# Fitting a nanobody to a helicase domain

The site in question, on a UvrD-like helicase C-terminal domain-containing protein from Actinomycetes, mixes oily and aromatic side chains with charged ones. A binder has to cover the nonpolar surface without stripping water from charges it cannot pair with. Here the binder is a nanobody. Nothing has been measured, and every structure and outcome is a computed prediction.

Target sequence: MLDHNLRNTRQIADVFAPLTPMRMRALGGDGPAVTVVPCSPEEALETADDQVEELVGEGWRPEHVALITTGRRHPEQRVLQDSVGQQGYWDTFWDTDLVFYGHVLGCKGLERKAVVLCVNESEPQERSREMLYVGLSRATDRLVVVGDPEVIRAMGGLDVASRLGI

Starting nanobody: QVQLVESGGGSVQPGGSLRLSCVVSGYFFFLDAAGWFRQVPGKGLEWVSGIILSDSSTYYADSVKGRFTISQDNAKNTVYLQMNSLKPEDTAMYYCAAAIIVQHLPLPLTYWGKGTQVTVSS

This is the structural model for those sequences.
């Protein structure tokens, strides 16, 4: 029987290391370049939209960019899903010309070169840590995290806060 | 909350077979990897086998290669360990574990089951 707090994630990470090398090697080391853009939860969607515009203005191709929320869906995702249904919505992910708008709950196995992760909850929810971890793993080259640093720290804990410099 | 429940342990004679199951409740689809570990009382934890859940790539400790097979059934949110040609030294408490892995964080977010006993003896 595993006694005490054998859920120590450092001890477990050492044992799981054989299972992660392919993703680490594919990313070429330390993972994406990360920027945090602090804002209030109320401003998070607008701030994330601005960050997508900045990425495109810096030369990122739209098809390499995604905006992904941890809280409520972005209006672009909501409007598209309502107008063309779930299948039509997912067809847009594979189109080569479009920024993808999604939610972390739907993004398992999906990656883009540049991701704006919009943490738009006003406070942590039951599954917030899992959702934040999934969101942090979606970018290969560039990651912009938008949201309230106090909320992000509460969701992710010390390891996430240290990685993000908050 | 993600919870892991192992089953399928028991007693078997050398050369026999058992299949362990690990049923995951909660957000199975968030998990990146799962694996089996074992522990003999008084000894350290030993990694046995692992699987990358997105593409079903499998990995084994040298001591079990060719005898054990890890697999998954996504429809049932279950990870299996088929154990063949069992030896007395395979006797241990077997634990299922799973993780959400963010490569640029130092540690994964991990979950453990409570274990199932496997005993191989005459």
């Amino acid at each position: 029987m595993l006694d005490h707090n054998l859920r120590n994630t450092r001890q477990i990470a050492d044992v799981f290391a054989p299972l992660t090398p392919m993703r680490m090697r594919a990313l070429g080391g330390d993972g994406p370049a990360v920027t945090v853009v602090p804002c209030s939860p109320e401003e998070a969607l607008e701030t994330a939209d601005d960050q997508v515009e900045e990425l495109v203005g810096e030369g990122w191709r739209p098809e390499h960019v995604a905006l992904i929320t941890t809280g409520r869906r972005h209006p672009e995702q909501r409007v598209l899903q309502d107008s063309v249904g779930q299948q039509g919505y997912w067809d847009t992910f594979w189109d080569t010309d479009l920024v993808f708008y999604g939610h972390v709950l739907g993004c398992k196995g999906l990656e883009r070169k540049a991701v704006v992760l919009c943490v738009n909850e006003s406070e942590p929810q039951e599954r917030s840590r899992e959702m934040l971890y999934v969101g942090l793993s979606r970018a290969t080259d560039r990651l912009v995290v938008v949201g309230d640093p106090e909320v992000i720290r509460a969701m992710g804990g010390l390891d996430v806060a240290s990685r993000l410099g908050i | 909350q993600v919870q892991l429940v192992e089953s399928g342990g028991g007693s078997v004679q050398p050369g026999g077979s058992l299949r362990l199951s690990c049923v995951v409740s909660g957000y199975f689809f968030f998990l990146d990897a799962a694996g089996w570990f074992r522990q003999v009382p008084g000894k350290g934890l030993e990694w046995v086998s692992g699987i990358i859940l997105s593409d079903s790539s499998t990995y084994y400790a040298d001591s079990v290669k060719g005898r054990f097979t890890i697999s998954q059934d996504n429809a049932k949110n279950t990870v299996y360990l088929q154990m063949n040609s069992l030896k007395p030294e395979d006797t241990a408490m077997y634990y299922c574990a799973a993780a959400i892995i963010v490569q640029h964080l130092p540690l994964p977010l991990t979950y453990w089951g409570k274990g199932t006993q496997v005993t191989v003896s005459s």

Numbering runs sequentially along each chain, with no antibody scheme, and residues are the binder's unless marked as the target's. Each candidate is compared with the working design, the best so far.

## CDR3 and the supporting loops

In CDR3, Pro106 rests against target Asp159. Would changing Pro106 to Trp make the nanobody bind less well?

Yes, binding is predicted to weaken. The tryptophan only grazes target Arg10, Asp14, Ala17 and Arg163, so its large ring probably buries little surface.

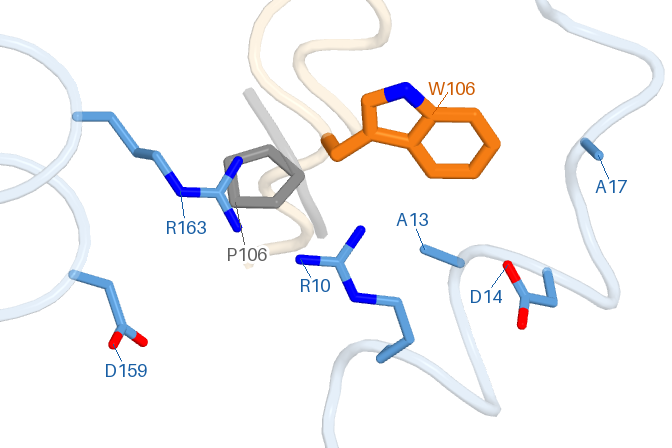
Pro106 to Trp near target Asp159 and Arg163, with the old side chain gray, the new one orange and target residues blue. The close-ups each come from a single predicted structure, whose polar contacts are dashed; some don't hold up in repeat predictions, and the text doesn't count them.

Tyr59 in CDR2 touches target Leu19. In CDR3, Ile100 touches target Glu130 and Tyr133, and Tyr111 hydrogen-bonds to that glutamate. Does combining Tyr59 to Val, Ile100 to Leu and Tyr111 to Ser improve binding?

No, predicted binding is far worse, and no reliable complex emerges. Serine may be too short to reach the glutamate, though any of the three substitutions could be responsible.

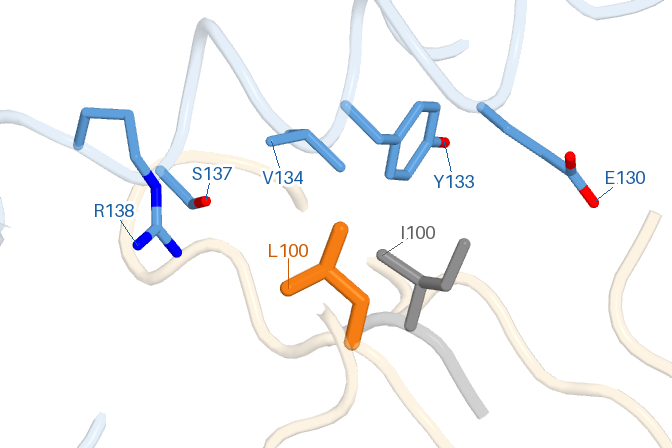
Ile100 to Leu beside target Glu130 and Tyr133.

Tyr27 in CDR1 meets target Arg127, Ile52 in CDR2 meets target Leu19, and Leu105 in CDR3 meets target Tyr133, Val160 and Arg163. Are Tyr27 to Trp, Ile52 to Met and Leu105 to Trp neutral together?

No, they are predicted to be very detrimental. The nanobody's placement becomes uncertain, leaving no contacts to explain why.

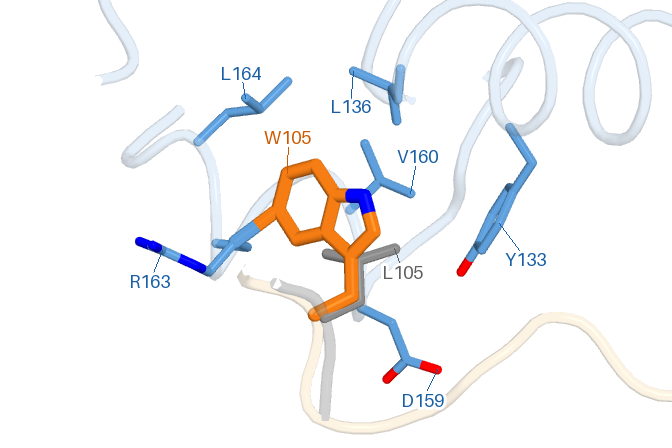
Leu105 to Trp among target Tyr133, Val160 and Arg163.

Ala33 in CDR1 touches target Phe16, Ile52 touches target Leu19, and Leu107 in CDR3 lies against target Thr9, Arg10 and Ala13. Is affinity lost or gained with Ala33 to Pro, Ile52 to Ala and Leu107 to Pro?

Much predicted affinity is lost, along with any dependable pose. The prolines may distort their loops, and alanine offers less nonpolar surface than isoleucine.

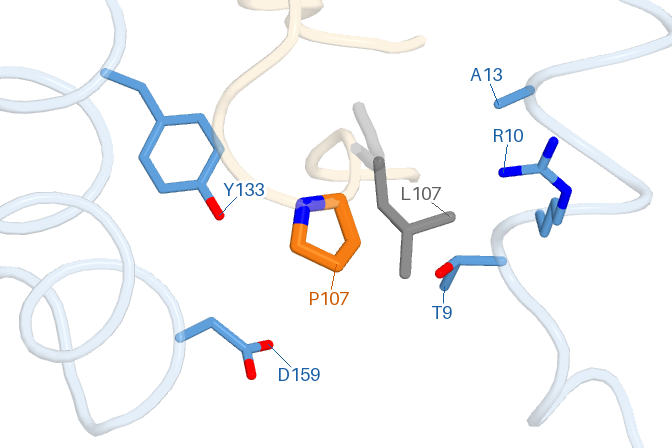
Leu107 to Pro near target Thr9, Arg10 and Ala13.

Within CDR3, Val102 contacts target Tyr133, Leu136 and Ser137, Pro106 contacts target Asp159, and Thr110 contacts target Ile12. Assume Val102 to Ile, Pro106 to Trp and Thr110 to Leu are introduced. Is binding predicted to drop?

No, it is predicted to rise, and this becomes the working design. In a shifted pose, Ile102 lies against target Tyr133 and Leu136, Leu110 reaches target Phe16, and Trp106 merely brushes target Arg163. Since Trp106 alone is unfavorable, the added nonpolar bulk at 102 or 110 is the likelier source of the gain.

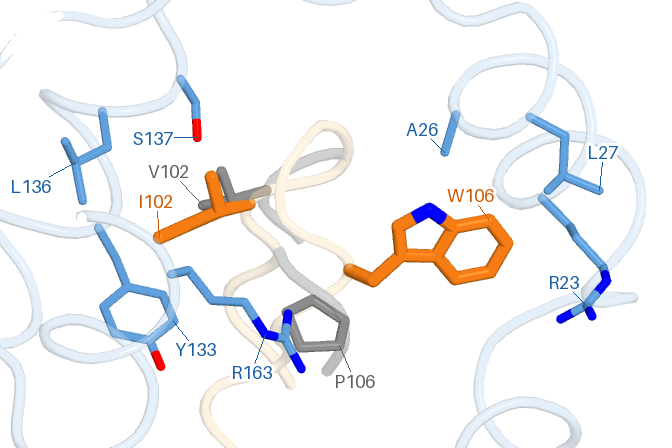
Val102 to Ile and Pro106 to Trp, with target Tyr133, Leu136 and Arg163.

Ile102 and Leu110 hold those nonpolar contacts, while Ser56 in CDR2 has no lasting partner. Do Ser56 to Gly, Ile102 to Val and Leu110 to Thr amount to a gain, a loss or neither?

A large predicted loss. Gly56 stays unengaged, Val102 still touches target Tyr133 and Leu136, and Thr110 touches target Ile12 and Phe16. With such similar partners, the smaller side chains may simply fit less snugly.

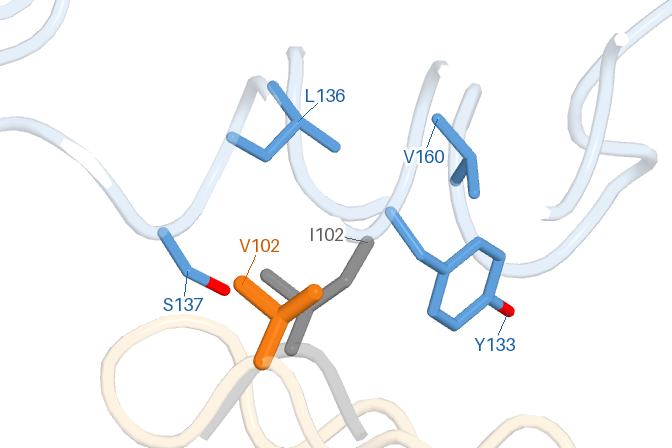
Ile102 to Val beside target Tyr133 and Leu136.

## The middle of CDR3 and its neighbors

Leu105 now leans on target Arg163 and hydrogen-bonds to it through its own backbone. Would the Leu105 to Trp candidate bind less well?

Yes, far less well in the prediction. No trustworthy pose is available to show why tryptophan fails in these surroundings.

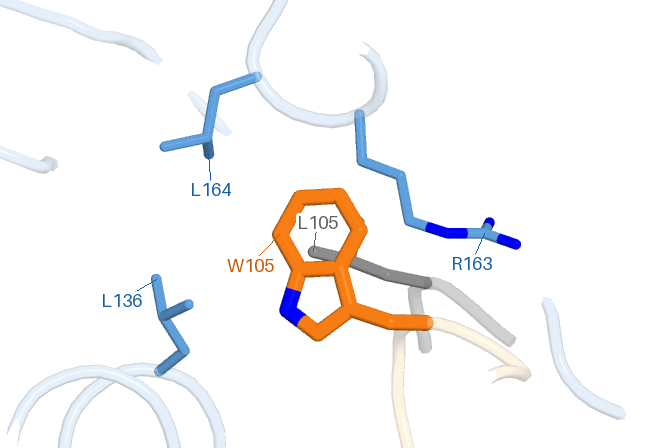
Leu105 to Trp near target Leu136, Arg163 and Leu164.

Phe29 in CDR1 rests on target Lys108, while Ile101 and Pro108 in CDR3 skim target Ser137 and Tyr133, respectively. Do Phe29 to Asp, Ile101 to Trp and Pro108 to Trp improve binding?

No, modelled binding is much worse and the placement uncertain. Two bulky rings and the loss of a proline may disturb the shape of CDR3, although the new charge at 29 could also contribute.

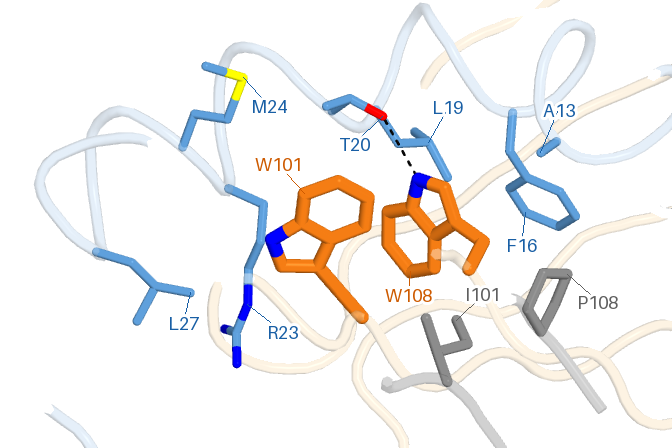
Pro108 to Trp and Ile101 to Trp, with target Phe16, Leu19 and Thr20.

Ile100 sits against target Glu130 and Tyr133. Is Ile100 to Val a neutral change?

No, it is predicted to be highly detrimental, and the complex is no longer well defined. Valine is just one carbon smaller, which suggests that the fit depends on isoleucine's full reach.

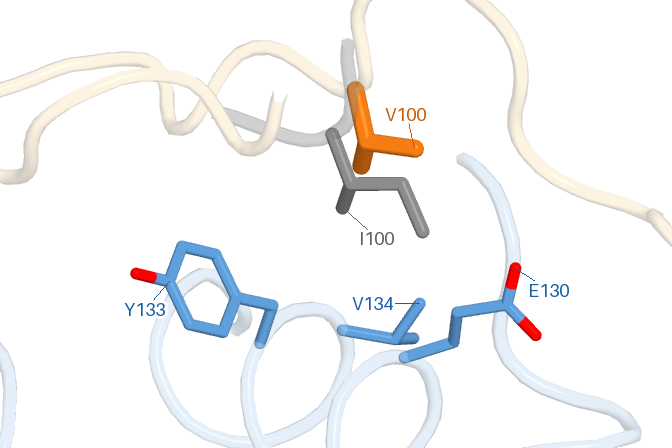
Ile100 to Val beside target Glu130, Tyr133 and Val134.

His104 touches target Pro32 and hydrogen-bonds to the backbone of target Leu136. Leu105 engages target Arg163, which Trp106 grazes. Do His104 to Phe, Leu105 to Phe and Trp106 to Pro lose or gain affinity?

Predicted affinity falls steeply, with no credible pose. Phenylalanine cannot make histidine's side-chain hydrogen bond, a plausible cause that this candidate does not isolate.

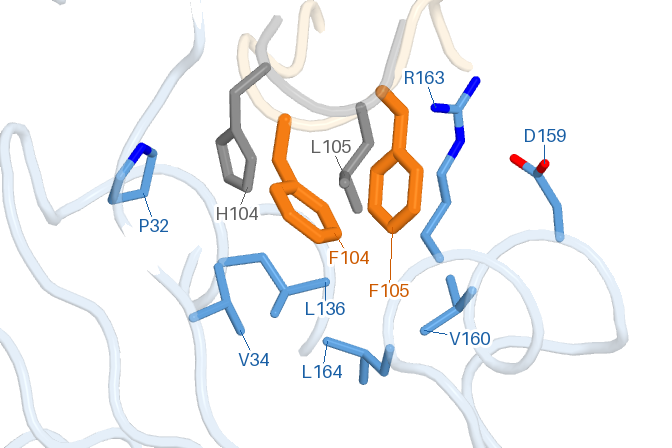
His104 to Phe and Leu105 to Phe near target Pro32, Leu136 and Arg163.

Tyr59 now meets target Pro18, Ile100 meets target Glu130 and Tyr133, and Ile101 skims target Ser137. Assume Tyr59 to Phe, Ile100 to Val and Ile101 to Leu are introduced. Is binding predicted to drop?

Yes, sharply, and the placement is again unreliable. Val100 is damaging by itself and may account for the result.

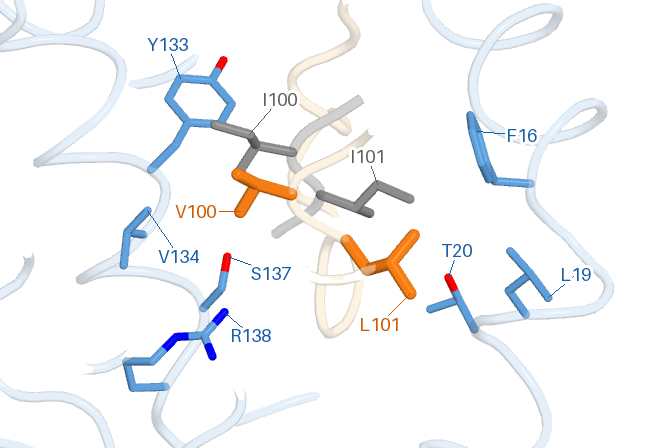
Ile101 to Leu and Ile100 to Val, with target Tyr133 and Ser137.

## CDR1 alongside CDR3

Phe29 touches target Lys108, Ala33 now has no steady partner, and Tyr111 hydrogen-bonds to target Glu130. Should Phe29 to Leu, Ala33 to Gly and Tyr111 to Asn together be called a gain, a loss or neutral?

A large computed loss, without a convincing complex. Both candidates that shorten Tyr111 fare badly, hinting that its bond matters, but each carries other substitutions.

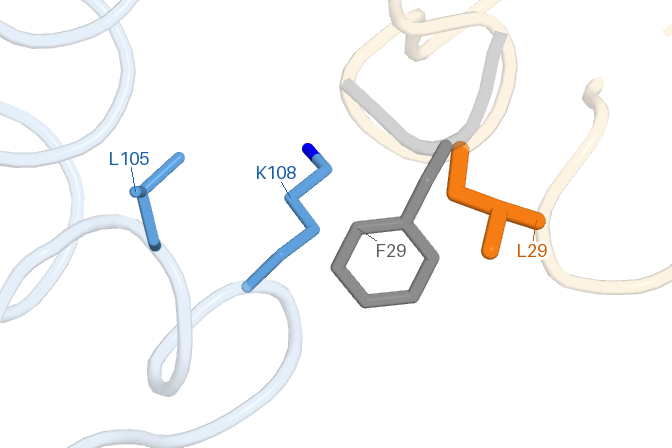
Phe29 to Leu, laid onto the earlier design's pose, near target Leu105 and Lys108.

Phe30 in CDR1 contacts target Leu105, Met131 and Val134, Ser56 is unengaged, and His104 meets target Pro32 and Leu136. Would a candidate with Phe30 to Leu, Ser56 to Gly and His104 to Tyr bind less well?

No, it is predicted to bind better, and all three enter the working design. Leu30 touches target Lys108 and Val134, its backbone hydrogen-bonding to the lysine, while Gly56 has no steady contact. Tyr104 covers target Gly31, Pro32 and Leu136 and keeps the bond to that leucine's backbone. A larger ring that still donates a hydrogen bond plausibly suits this spot, though the credit cannot be divided.

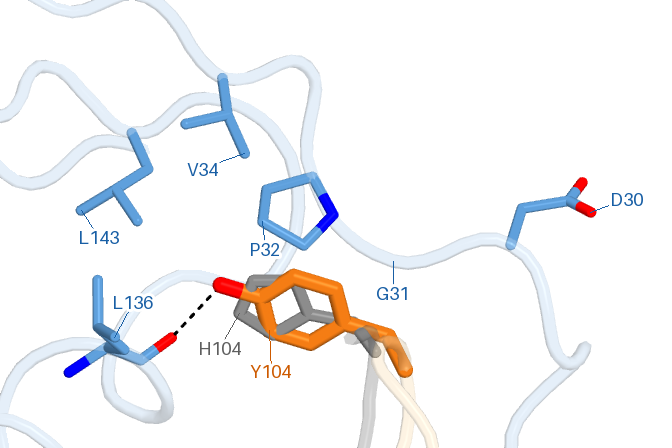
His104 to Tyr among target Gly31, Pro32 and Leu136.

Asp32 in CDR1 forms a salt bridge with target Lys108. Does Asp32 to Pro improve binding?

No, expected binding is far worse, and the pose becomes doubtful. Proline removes the charge and constrains the backbone, and either effect could explain the loss.

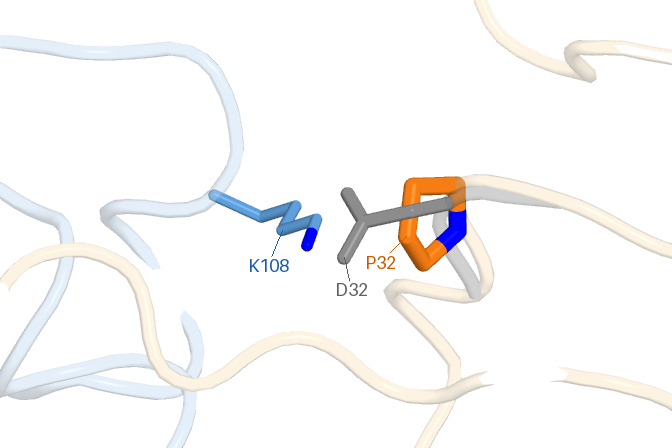
Asp32 to Pro, laid onto the earlier design's pose, beside target Lys108.

Phe29 now rests on target Leu105. Is Phe29 to Tyr neutral for binding?

Yes, it is predicted to be about neutral, so Phe29 stays. Tyrosine keeps the contact and adds a hydrogen bond to the backbone of target Leu105, which may only repay the cost of taking its hydroxyl out of water.

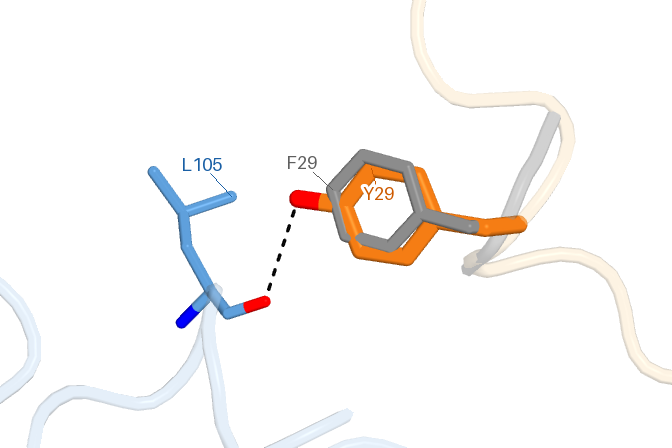
Phe29 to Tyr beside target Leu105.

The binder's Leu105 still leans on target Arg163 and bonds to it through its backbone. Does Leu105 to Trp lose or gain affinity in this working design?

It gains predicted affinity and is carried forward. Trp105 keeps the bond and spreads across target Leu136, Arg163 and Leu164, probably burying more nonpolar surface. The same substitution fails without Leu30, Gly56 and Tyr104, so context matters. Perhaps the adjacent tyrosine positions the loop to receive the ring.

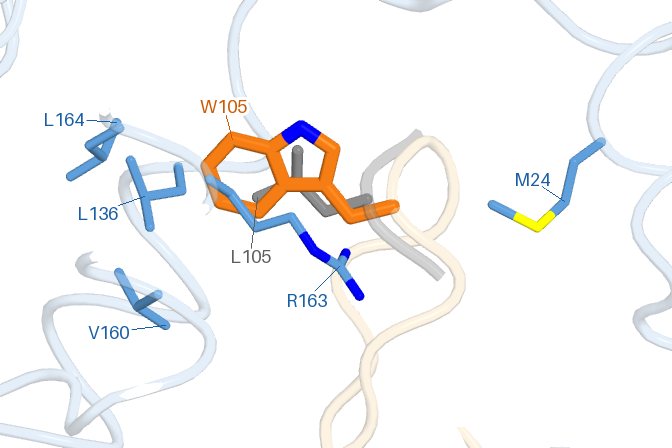
Leu105 to Trp among target Leu136, Arg163 and Leu164.

Leu30 touches target Lys108 and Val134, Ile52 touches target Leu19, and Leu107 now lies on target Tyr133, Asp159 and Val160. Are Leu30 to Phe, Ile52 to Val and Leu107 to Phe a gain, a loss or neutral?

A large predicted loss. Phe30 and Val52 retain the old partners, and Phe30 adds target Leu105, but Phe107 exchanges its patch for target Arg10. Leaving that patch is a likely cost, though it is not tested alone.

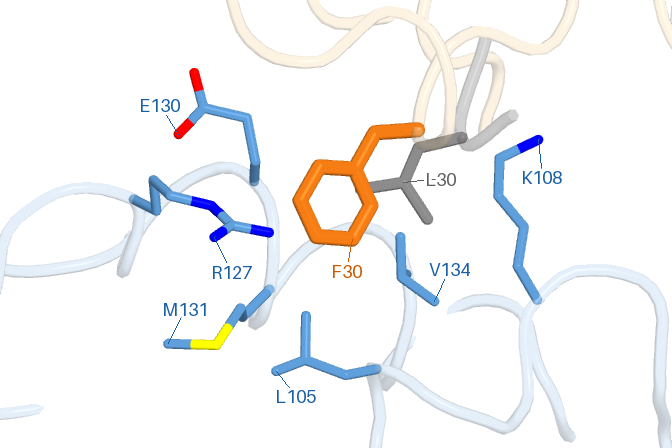
Leu30 to Phe near target Leu105, Lys108 and Val134.

## The whole interface

The best design carries Leu30, Gly56, Ile102, Tyr104, Trp105, Trp106 and Leu110, and is predicted to bind far better than the start, with a confidently modelled interface.

Final nanobody: QVQLVESGGGSVQPGGSLRLSCVVSGYFFLLDAAGWFRQVPGKGLEWVSGIILSDGSTYYADSVKGRFTISQDNAKNTVYLQMNSLKPEDTAMYYCAAAIIIQYWWLPLLYWGKGTQVTVSS

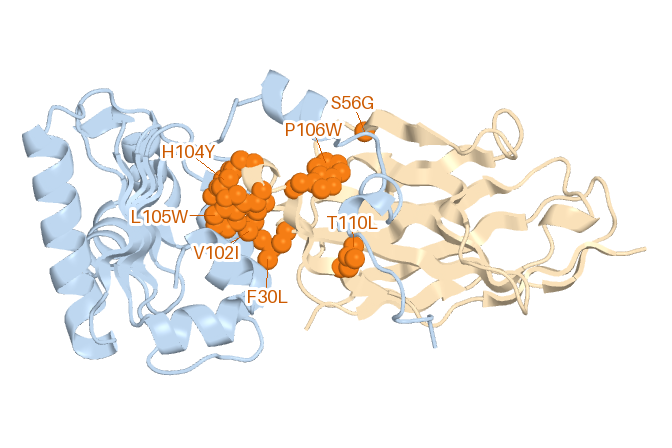
The final complex, with the target pale blue, the binder pale orange and side chains that differ from the start as orange spheres.

The predictions favor a largely nonpolar CDR3: isoleucine at 100 against target Glu130, isoleucine at 102 and leucine at 107 around target Tyr133, and leucine at 110 on target Ile12 and Phe16. Near target Leu136, they favor a hydrogen-bonding aromatic at 104 and, in the design that has Tyr104, tryptophan at 105. Polar partners complete the interface, with Asp32 paired to target Lys108 and Tyr111 to target Glu130. Position 29 accepts either phenylalanine or tyrosine.

Single substitutions support the preferences at 32, 100 and 105, while the others are inferred from combined changes. The predictions argue against shortening Ile100, replacing Asp32 with proline, or adding a large ring where the surrounding loop cannot seat it.